The target is the protein RGF1 INDUCIBLE TRANSCRIPTION FACTOR 1-like from Magnolia sinica, possibly just one domain of it. The binder is a 92-residue minibinder.

Target sequence: MHETARKNEKNIFCLDCYTSIYPHCLSLHRSHRLLQIRRYVYHDVIQLDDLEKLIDCNFVQSYTTNKAKVVFLNHRPQSRPFKSSGNSCYTCERSLQDPYIFCSLFCKVTTIN

Starting binder sequence: QSSKNKKEMLKAIRGIVILLIKTKGNSKDTLKAIKTLSRIRHAVKRGPVSSKDLKKFLKSLIKIIKKSKSPSPDTKAEILRLILKLYRRVSQ

Folding the sequences together gives this model.
Amino acid sequence: MHETARKNEKNIFCLDCYTSIYPHCLSLHRSHRLLQIRRYVYHDVIQLDDLEKLIDCNFVQSYTTNKAKVVFLNHRPQSRPFKSSGNSCYTCERSLQDPYIFCSLFCKVTTIN
Amino acid sequence: QSSKNKKEMLKAIRGIVILLIKTKGNSKDTLKAIKTLSRIRHAVKRGPVSSKDLKKFLKSLIKIIKKSKSPSPDTKAEILRLILKLYRRVSQ
């Protein structure tokens, strides 16, 4: 069982600065849009419900965890060649399900701007 | 010159994708268009794909855009202009 260390990890994502921050840096970002970073399959994720309140997540593939949908913050290496009939991420070419275009928030944001 | 042409094509492809992503709704035609553009982008990036094959993808893209109910007519016109720029750069 893995528990997130609370105080000395960059486990908060600031949408306005587009960076992960420590909880003890929250005062520097009081007026900013902040999201809790969680871990899923060894990578950083954000809950889709929280993210959708702040930005348009259209075309970004979500993944269902234990009763919550999440979006990966960054792209992930693909360990197997993809041969799916579906899609690959526009930005990094990782395999995706229809009808998604981006595998992660980072891939959408970097493609748009 | 070939490298510059490749960069200009990738820039145009990205511009079209951005215009399509900003279209409201998840229309089937919009998704087809973006998927076609992704195929074109990957082909351009990997290097030498025949001009004939690229033109075939671009013609398919034009058909999808002309028949689609979205985006707006003004946005469609801009997308079609960019596709024609791509078509000319692929050149005979």

The site includes a largely hydrophobic surface formed by the target's F59, Y90, P99, I101, F102 and I112, along with polar T111 and acidic E93. The binder meets it with its first two helices. All structures are computed, and all outcomes come from calculated interface scores rather than experiments.

Every mutation is in the binder, and each step is compared with the baseline, the best design up to that point.

Step 1. What happens when V17L and I21F are made together in helix 1?

Result: The variant ranks far lower, and the baseline stays. V17 rests against the target's Y90, and I21 against its F59, F102 and I112. With both enlarged, the binder cannot be placed reliably. Crowding is a plausible cause, though either mutation could be responsible.

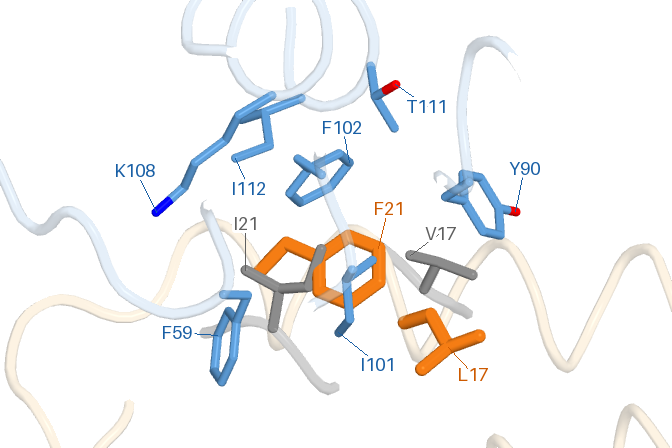
Binder mutations V17L and I21F, with old side chains in gray, new ones in orange and target residues, including F59, Y90, F102 and I112, in blue. Dashes in these pictures mark polar contacts in a single prediction; a bond that most other predictions lack is treated as absent in the text.

Step 2. How does R41Y, in helix 2, compare?

Result: It scores below the baseline and is dropped. R41 lies along the target's Y90 and hydrogen bonds to its backbone, whereas the tyrosine variant has no dependable binding mode. A rigid, uncharged ring probably cannot reproduce the fit of arginine's flexible chain and positive tip.

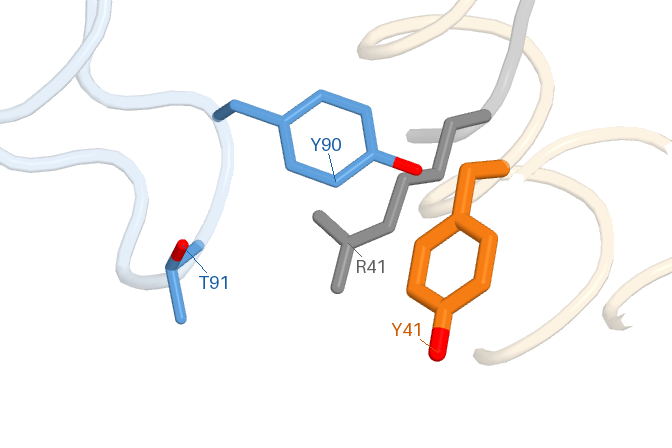
R41Y beside target residues Y90 and T91.

Step 3. What about I13R in helix 1, with N26Q in the following loop?

Result: This pair is predicted to diminish binding greatly and is not kept. In the baseline, I13 only grazes the target's Y90, and N26 its F59. The variant's placement is uncertain, and such faint original contacts do not explain the loss or show which mutation causes it.

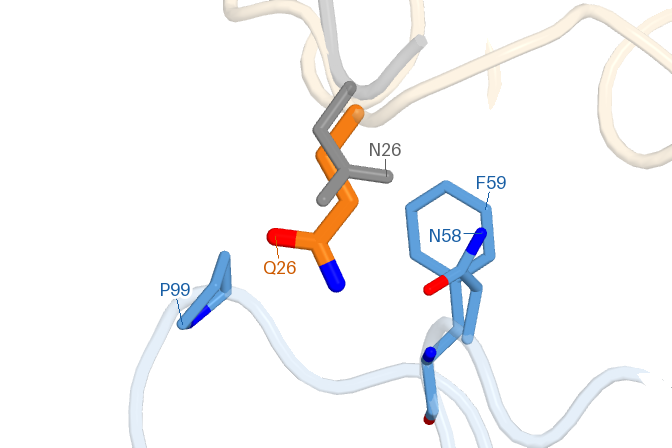
N26Q near target residues N58, F59 and P99.

Step 4. How do I13Y and helix 2's L31S fare together?

Result: The variant is far inferior by the score and is discarded. I13 brushes the target's Y90, while L31 sits against its F59, P99 and I101. No trustworthy arrangement emerges after the change. Polar serine may suit that oily patch poorly, but its effect cannot be separated from the tyrosine's.

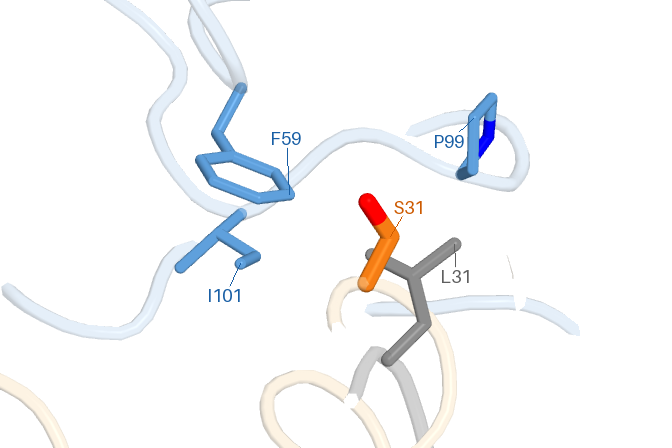
L31S near target residues F59, P99 and I101, with the variant laid onto the earlier design's pose.

Step 5. What does R41F do?

Result: It ranks far lower, so arginine stays. Phenylalanine's side chain cannot make R41's hydrogen bond to the target's Y90 backbone, and the model finds no convincing complex. Together with step 2, this suggests that an aromatic ring is a poor substitute here, even beside an aromatic target residue.

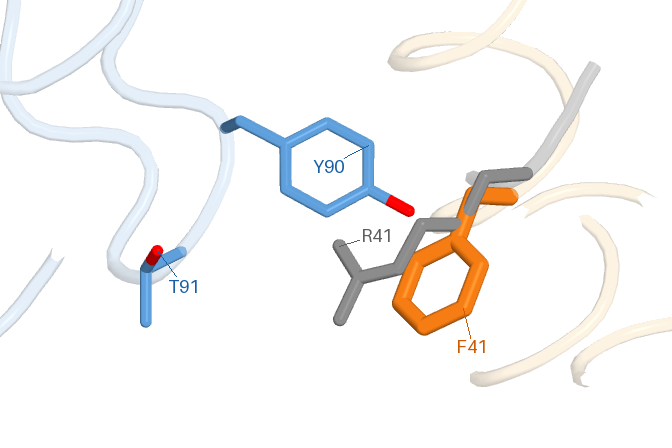
R41F beside target residues Y90 and T91.

Step 6. What follows from combining L31A and I34L in helix 2?

Result: The variant ranks higher, and both mutations enter the baseline. A31 only skims the target's F59 and P99, giving up leucine's contact with I101. L34 keeps isoleucine's contact with I101 and also reaches F59.

Elsewhere, the binder's I13 settles against Y90, and its K35 meets N87 and forms a salt bridge with D98. Less bulk at 31 and a different shape at 34 may let the helices seat better, but neither mutation can be credited alone.

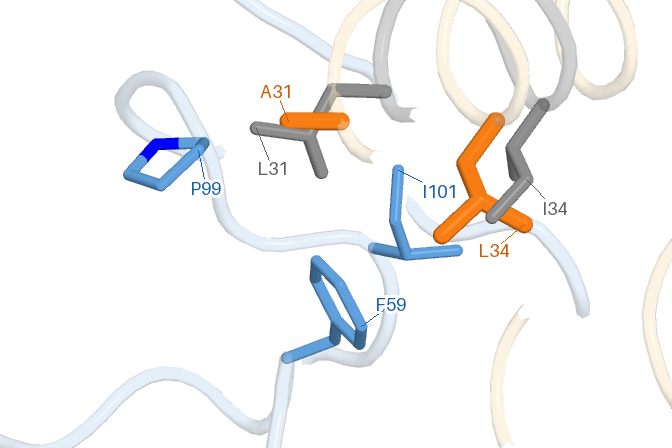
L31A and I34L with target residues F59, P99 and I101.

Step 7. How does G25D, in the loop between the helices, affect the design?

Result: It scores about level with the baseline, which is retained. G25 has no lasting contact with the target, and aspartate merely brushes F59. The position seems peripheral enough to accept a charge without gaining from it.

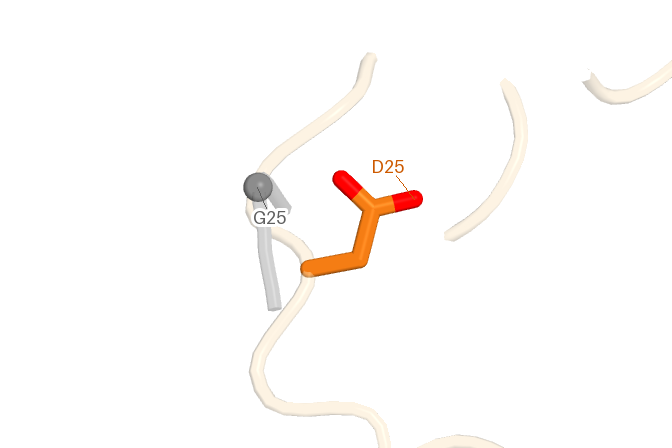
G25D, with no target residue close enough to be drawn.

Step 8. What is the effect of I13F?

Result: The ranking is essentially unchanged, and isoleucine stays. I13 now leans on the target's Y90, but phenylalanine makes only glancing contact with it. The binder's H42 also loses its hydrogen bond to E93. The larger ring appears tolerated, without adding useful packing.

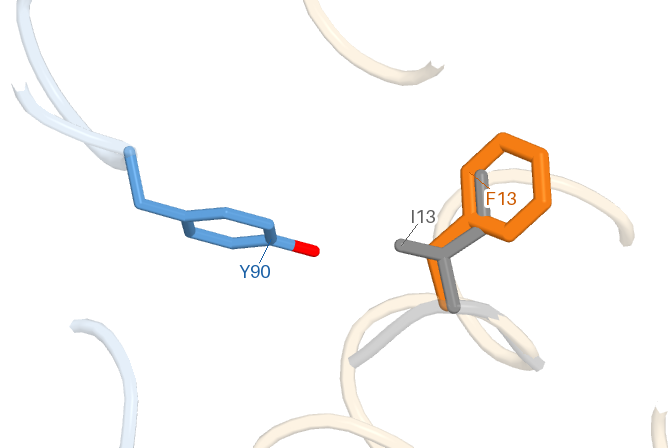
I13F beside target residue Y90.

Step 9. What happens with R14A in helix 1 and R41D in helix 2?

Result: The pair is inferior by the score and is set aside. In this baseline, R14 hydrogen bonds to the target's backbone at T111 and N113, while R41 does so at Y90 and lies against that residue. Neither replacement keeps a consistent contact, and the binder sits differently. The arginines probably help fix its orientation, though their shares in the loss are unknown.

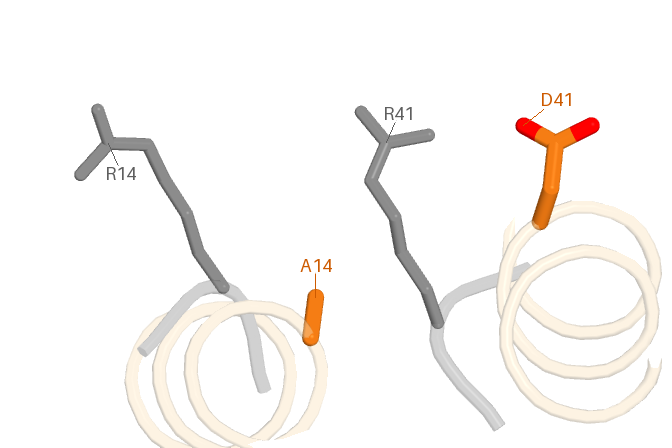
R14A and R41D, with the old binder laid onto the new pose and no target residue close enough to be drawn.

Step 10. How does V17K fare?

Result: Predicted binding is sharply diminished, so valine remains. V17 nestles against the target's Y90, but with lysine the binder has no reliable placement. A long, charged side chain is likely a poor match for a close, hydrophobic space.

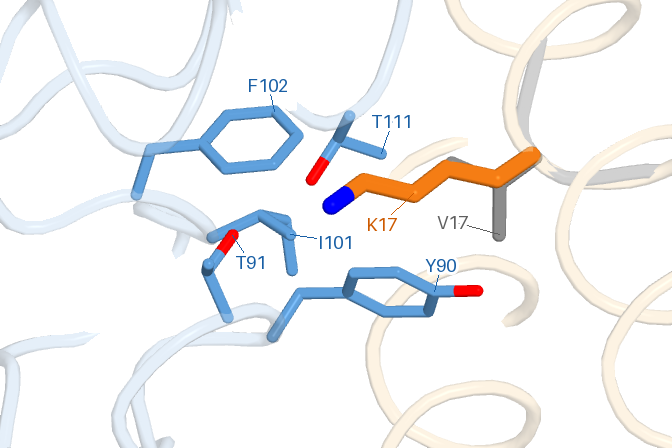
V17K near target residues Y90, I101 and F102, with the variant laid onto the earlier design's pose.

Step 11. Where does R41K rank?

Result: It is superior by the score and becomes the baseline. Like arginine, lysine lies along the target's Y90 and hydrogen bonds to its backbone. Both offer a flexible chain ending in a positive hydrogen-bond donor. Lysine's smaller tip may fit more easily, but the matching contacts do not explain the gain.

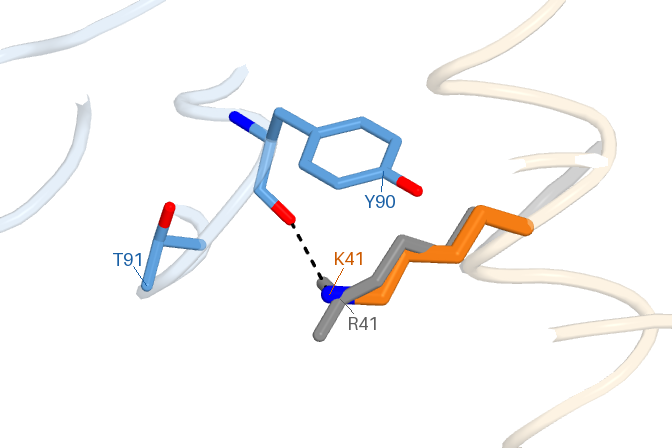
R41K beside target residues Y90 and T91.

Step 12. What does I13F do now that K41 is present?

Result: It scores about the same as the baseline and is not adopted. Phenylalanine again has a lighter contact with the target's Y90 than isoleucine does. The binder's R14 and H42 gain hydrogen bonds involving backbone atoms with Y90, while H42 loses its bond to E93. These shifts may roughly cancel.

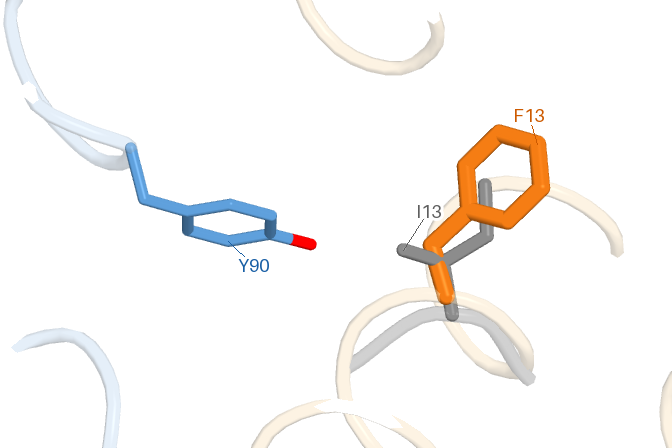
I13F next to target residue Y90.

Step 13. What comes of V17F?

Result: The variant scores far below the baseline and is rejected. Where valine contacts the target's Y90, phenylalanine reaches I101, F102 and T111 as well. The binder's I21 gains contact with F59, but its I13 loses its hold on Y90.

The broader contact does not explain the fall. The ring may act as a wedge that disturbs the seating of helix 1, so touching more of the target need not mean fitting it better.

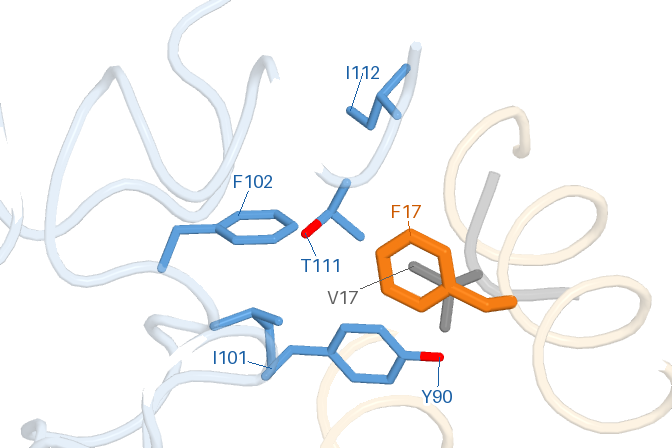
V17F among target residues Y90, I101, F102 and T111.

Step 14. How does L34R compare?

Result: It ranks much lower, and leucine is kept. L34 covers the target's F59 and I101, while the arginine variant cannot be positioned with confidence. Burying a charge against these nonpolar side chains is probably costly.

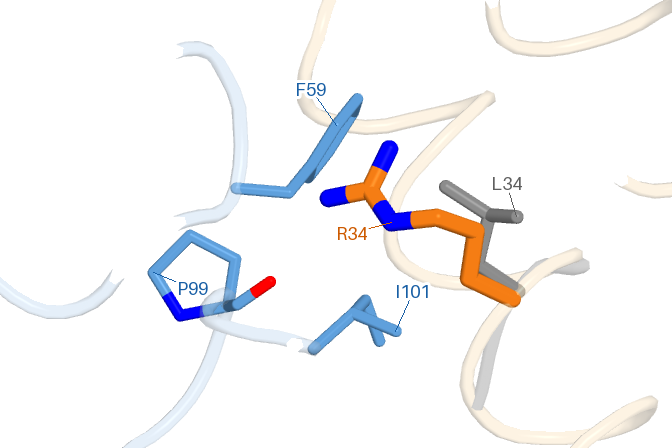
L34R near target residues F59, P99 and I101, with the variant laid onto the earlier design's pose.

Step 15. What happens when I13R is paired with N26E?

Result: The combination is far inferior by the score, leaving the baseline as it is. Here I13 rests on the target's Y90, and N26 lies against F59 and hydrogen bonds to N58. The variant's binding mode is unresolved.

Arginine may spoil the hydrophobic contact, or glutamate may be repelled by the target's D56. Steps 3 and 15 share I13R, but both also replace N26, so the cause remains open.

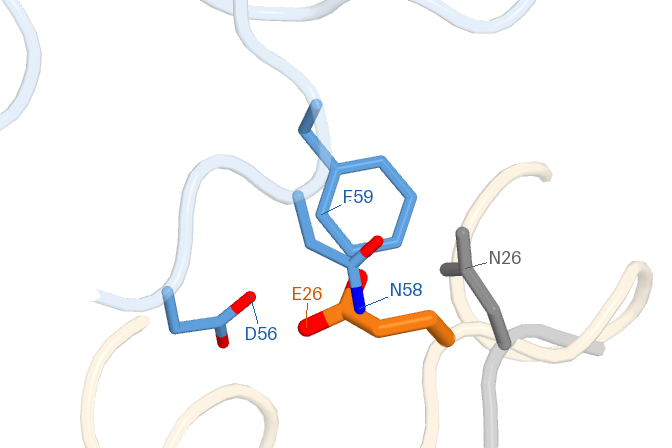
N26E near target residues D56, N58 and F59, with the variant laid onto the earlier design's pose.

Step 16. What is the effect of R14I?

Result: This mutation is predicted to diminish binding severely and is dropped. R14 hydrogen bonds to the target's T111 backbone, which isoleucine's short, nonpolar side chain cannot do, and no credible complex is found. With arginine changed alone this time, the case for a long hydrogen-bond donor at 14 is stronger.

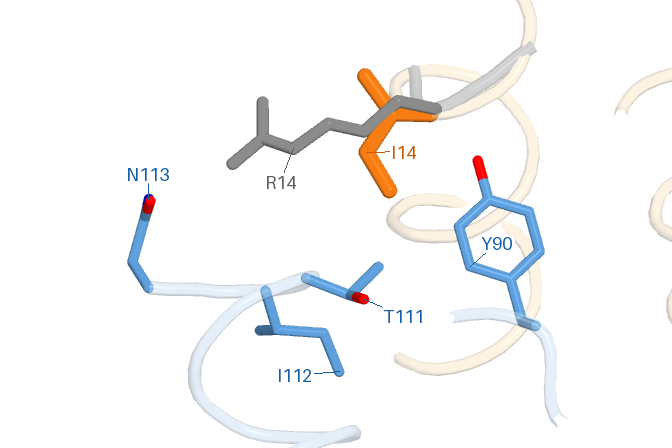
R14I near target residues T111, I112 and N113, with the variant laid onto the earlier design's pose.

Step 17. How does K41E fare?

Result: It scores far below the baseline, so lysine stays. K41 lies against the target's Y90 and bonds to its backbone, whereas the glutamate variant has no settled placement. A carboxylate cannot donate a hydrogen bond to a backbone carbonyl, and the target's acidic E93 may also repel it.

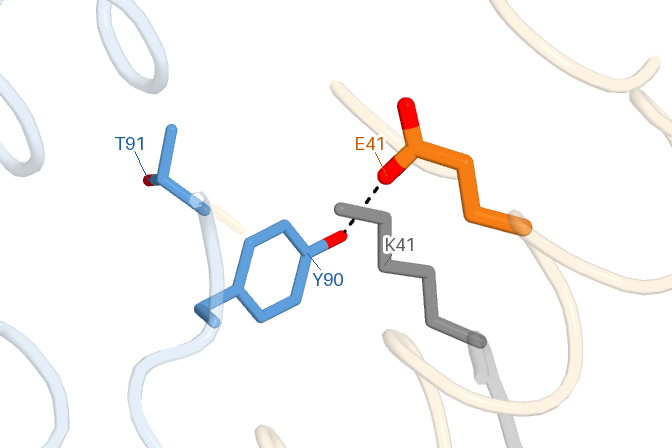
K41E beside target residues Y90 and T91.

Step 18. What does L34N do?

Result: The design ranks far lower and is not carried forward. Asparagine is close to leucine in size, yet L34's fit against the target's F59 and I101 gives way to an uncertain arrangement. As with arginine in step 14, polarity seems ill suited to this patch.

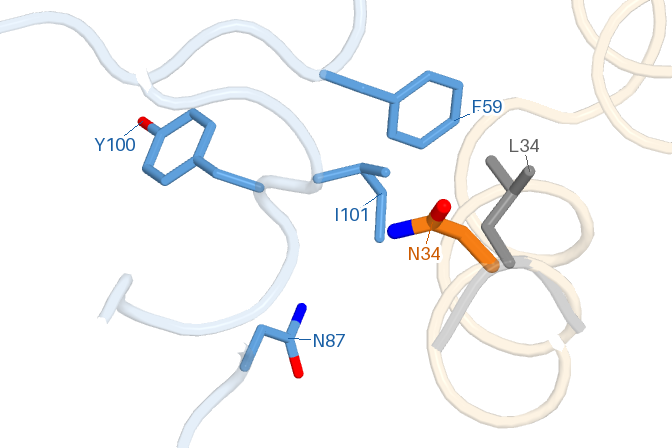
L34N near target residues F59 and I101, with the variant laid onto the earlier design's pose.

Step 19. How does I21L compare?

Result: It is predicted to boost binding and becomes the baseline. In the preceding baseline, I21 contacts the target's F102 and I112. Leucine keeps these and also reaches F59, although the binder's H42 loses its hydrogen bond to E93. Branching farther from the backbone may let leucine span this hydrophobic surface without the bulk of the phenylalanine tried in step 1.

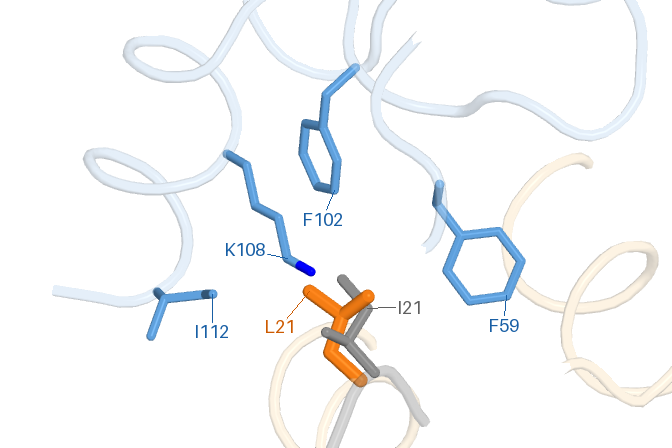
I21L with target residues F59, F102 and I112.

The best design overall carries I21L, L31A, I34L and R41K. It ranks far higher than the starting design, and its interface is predicted with confidence.

Final binder sequence: QSSKNKKEMLKAIRGIVILLLKTKGNSKDTAKALKTLSRIKHAVKRGPVSSKDLKKFLKSLIKIIKKSKSPSPDTKAEILRLILKLYRRVSQ

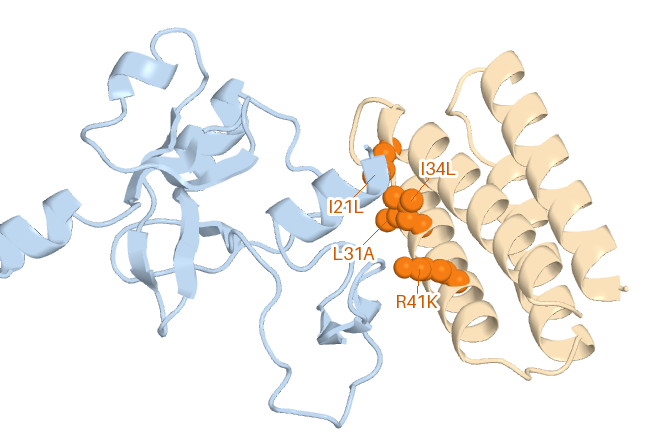
The whole final complex, with the target in pale blue, the binder in pale orange and side chains that differ from the start as orange spheres.

For this target, the predictions favor a hydrophobic center built from modestly sized aliphatic side chains. The binder's I13 and V17 meet the target's Y90, I18 meets I112, L21 spans F59, F102 and I112, and L34 covers F59 and I101. Alanine at 31 is favored in combination with L34, the only setting in which it is tested.

Around that center, the predictions favor long, positive hydrogen-bond donors that reach the target's backbone: arginine at 14 for T111 and N113, and lysine, ahead of arginine, at 41 for Y90. In the final model, the binder's K35 and R46 also form salt bridges with the target's D98 and E93. Its N26 hydrogen bonds to N58, its S38 and H42 bond to the backbone of S88 and C89, and its T30 rests on F59. None of these supporting residues is tested alone.

The predictions disfavor bulk or charge at binder position 17, polar or charged side chains at 34, isoleucine in place of the donor at 14, and aromatic or acidic side chains at 41. Phenylalanine at 13 and aspartate at 25 appear tolerated, but bring no predicted benefit.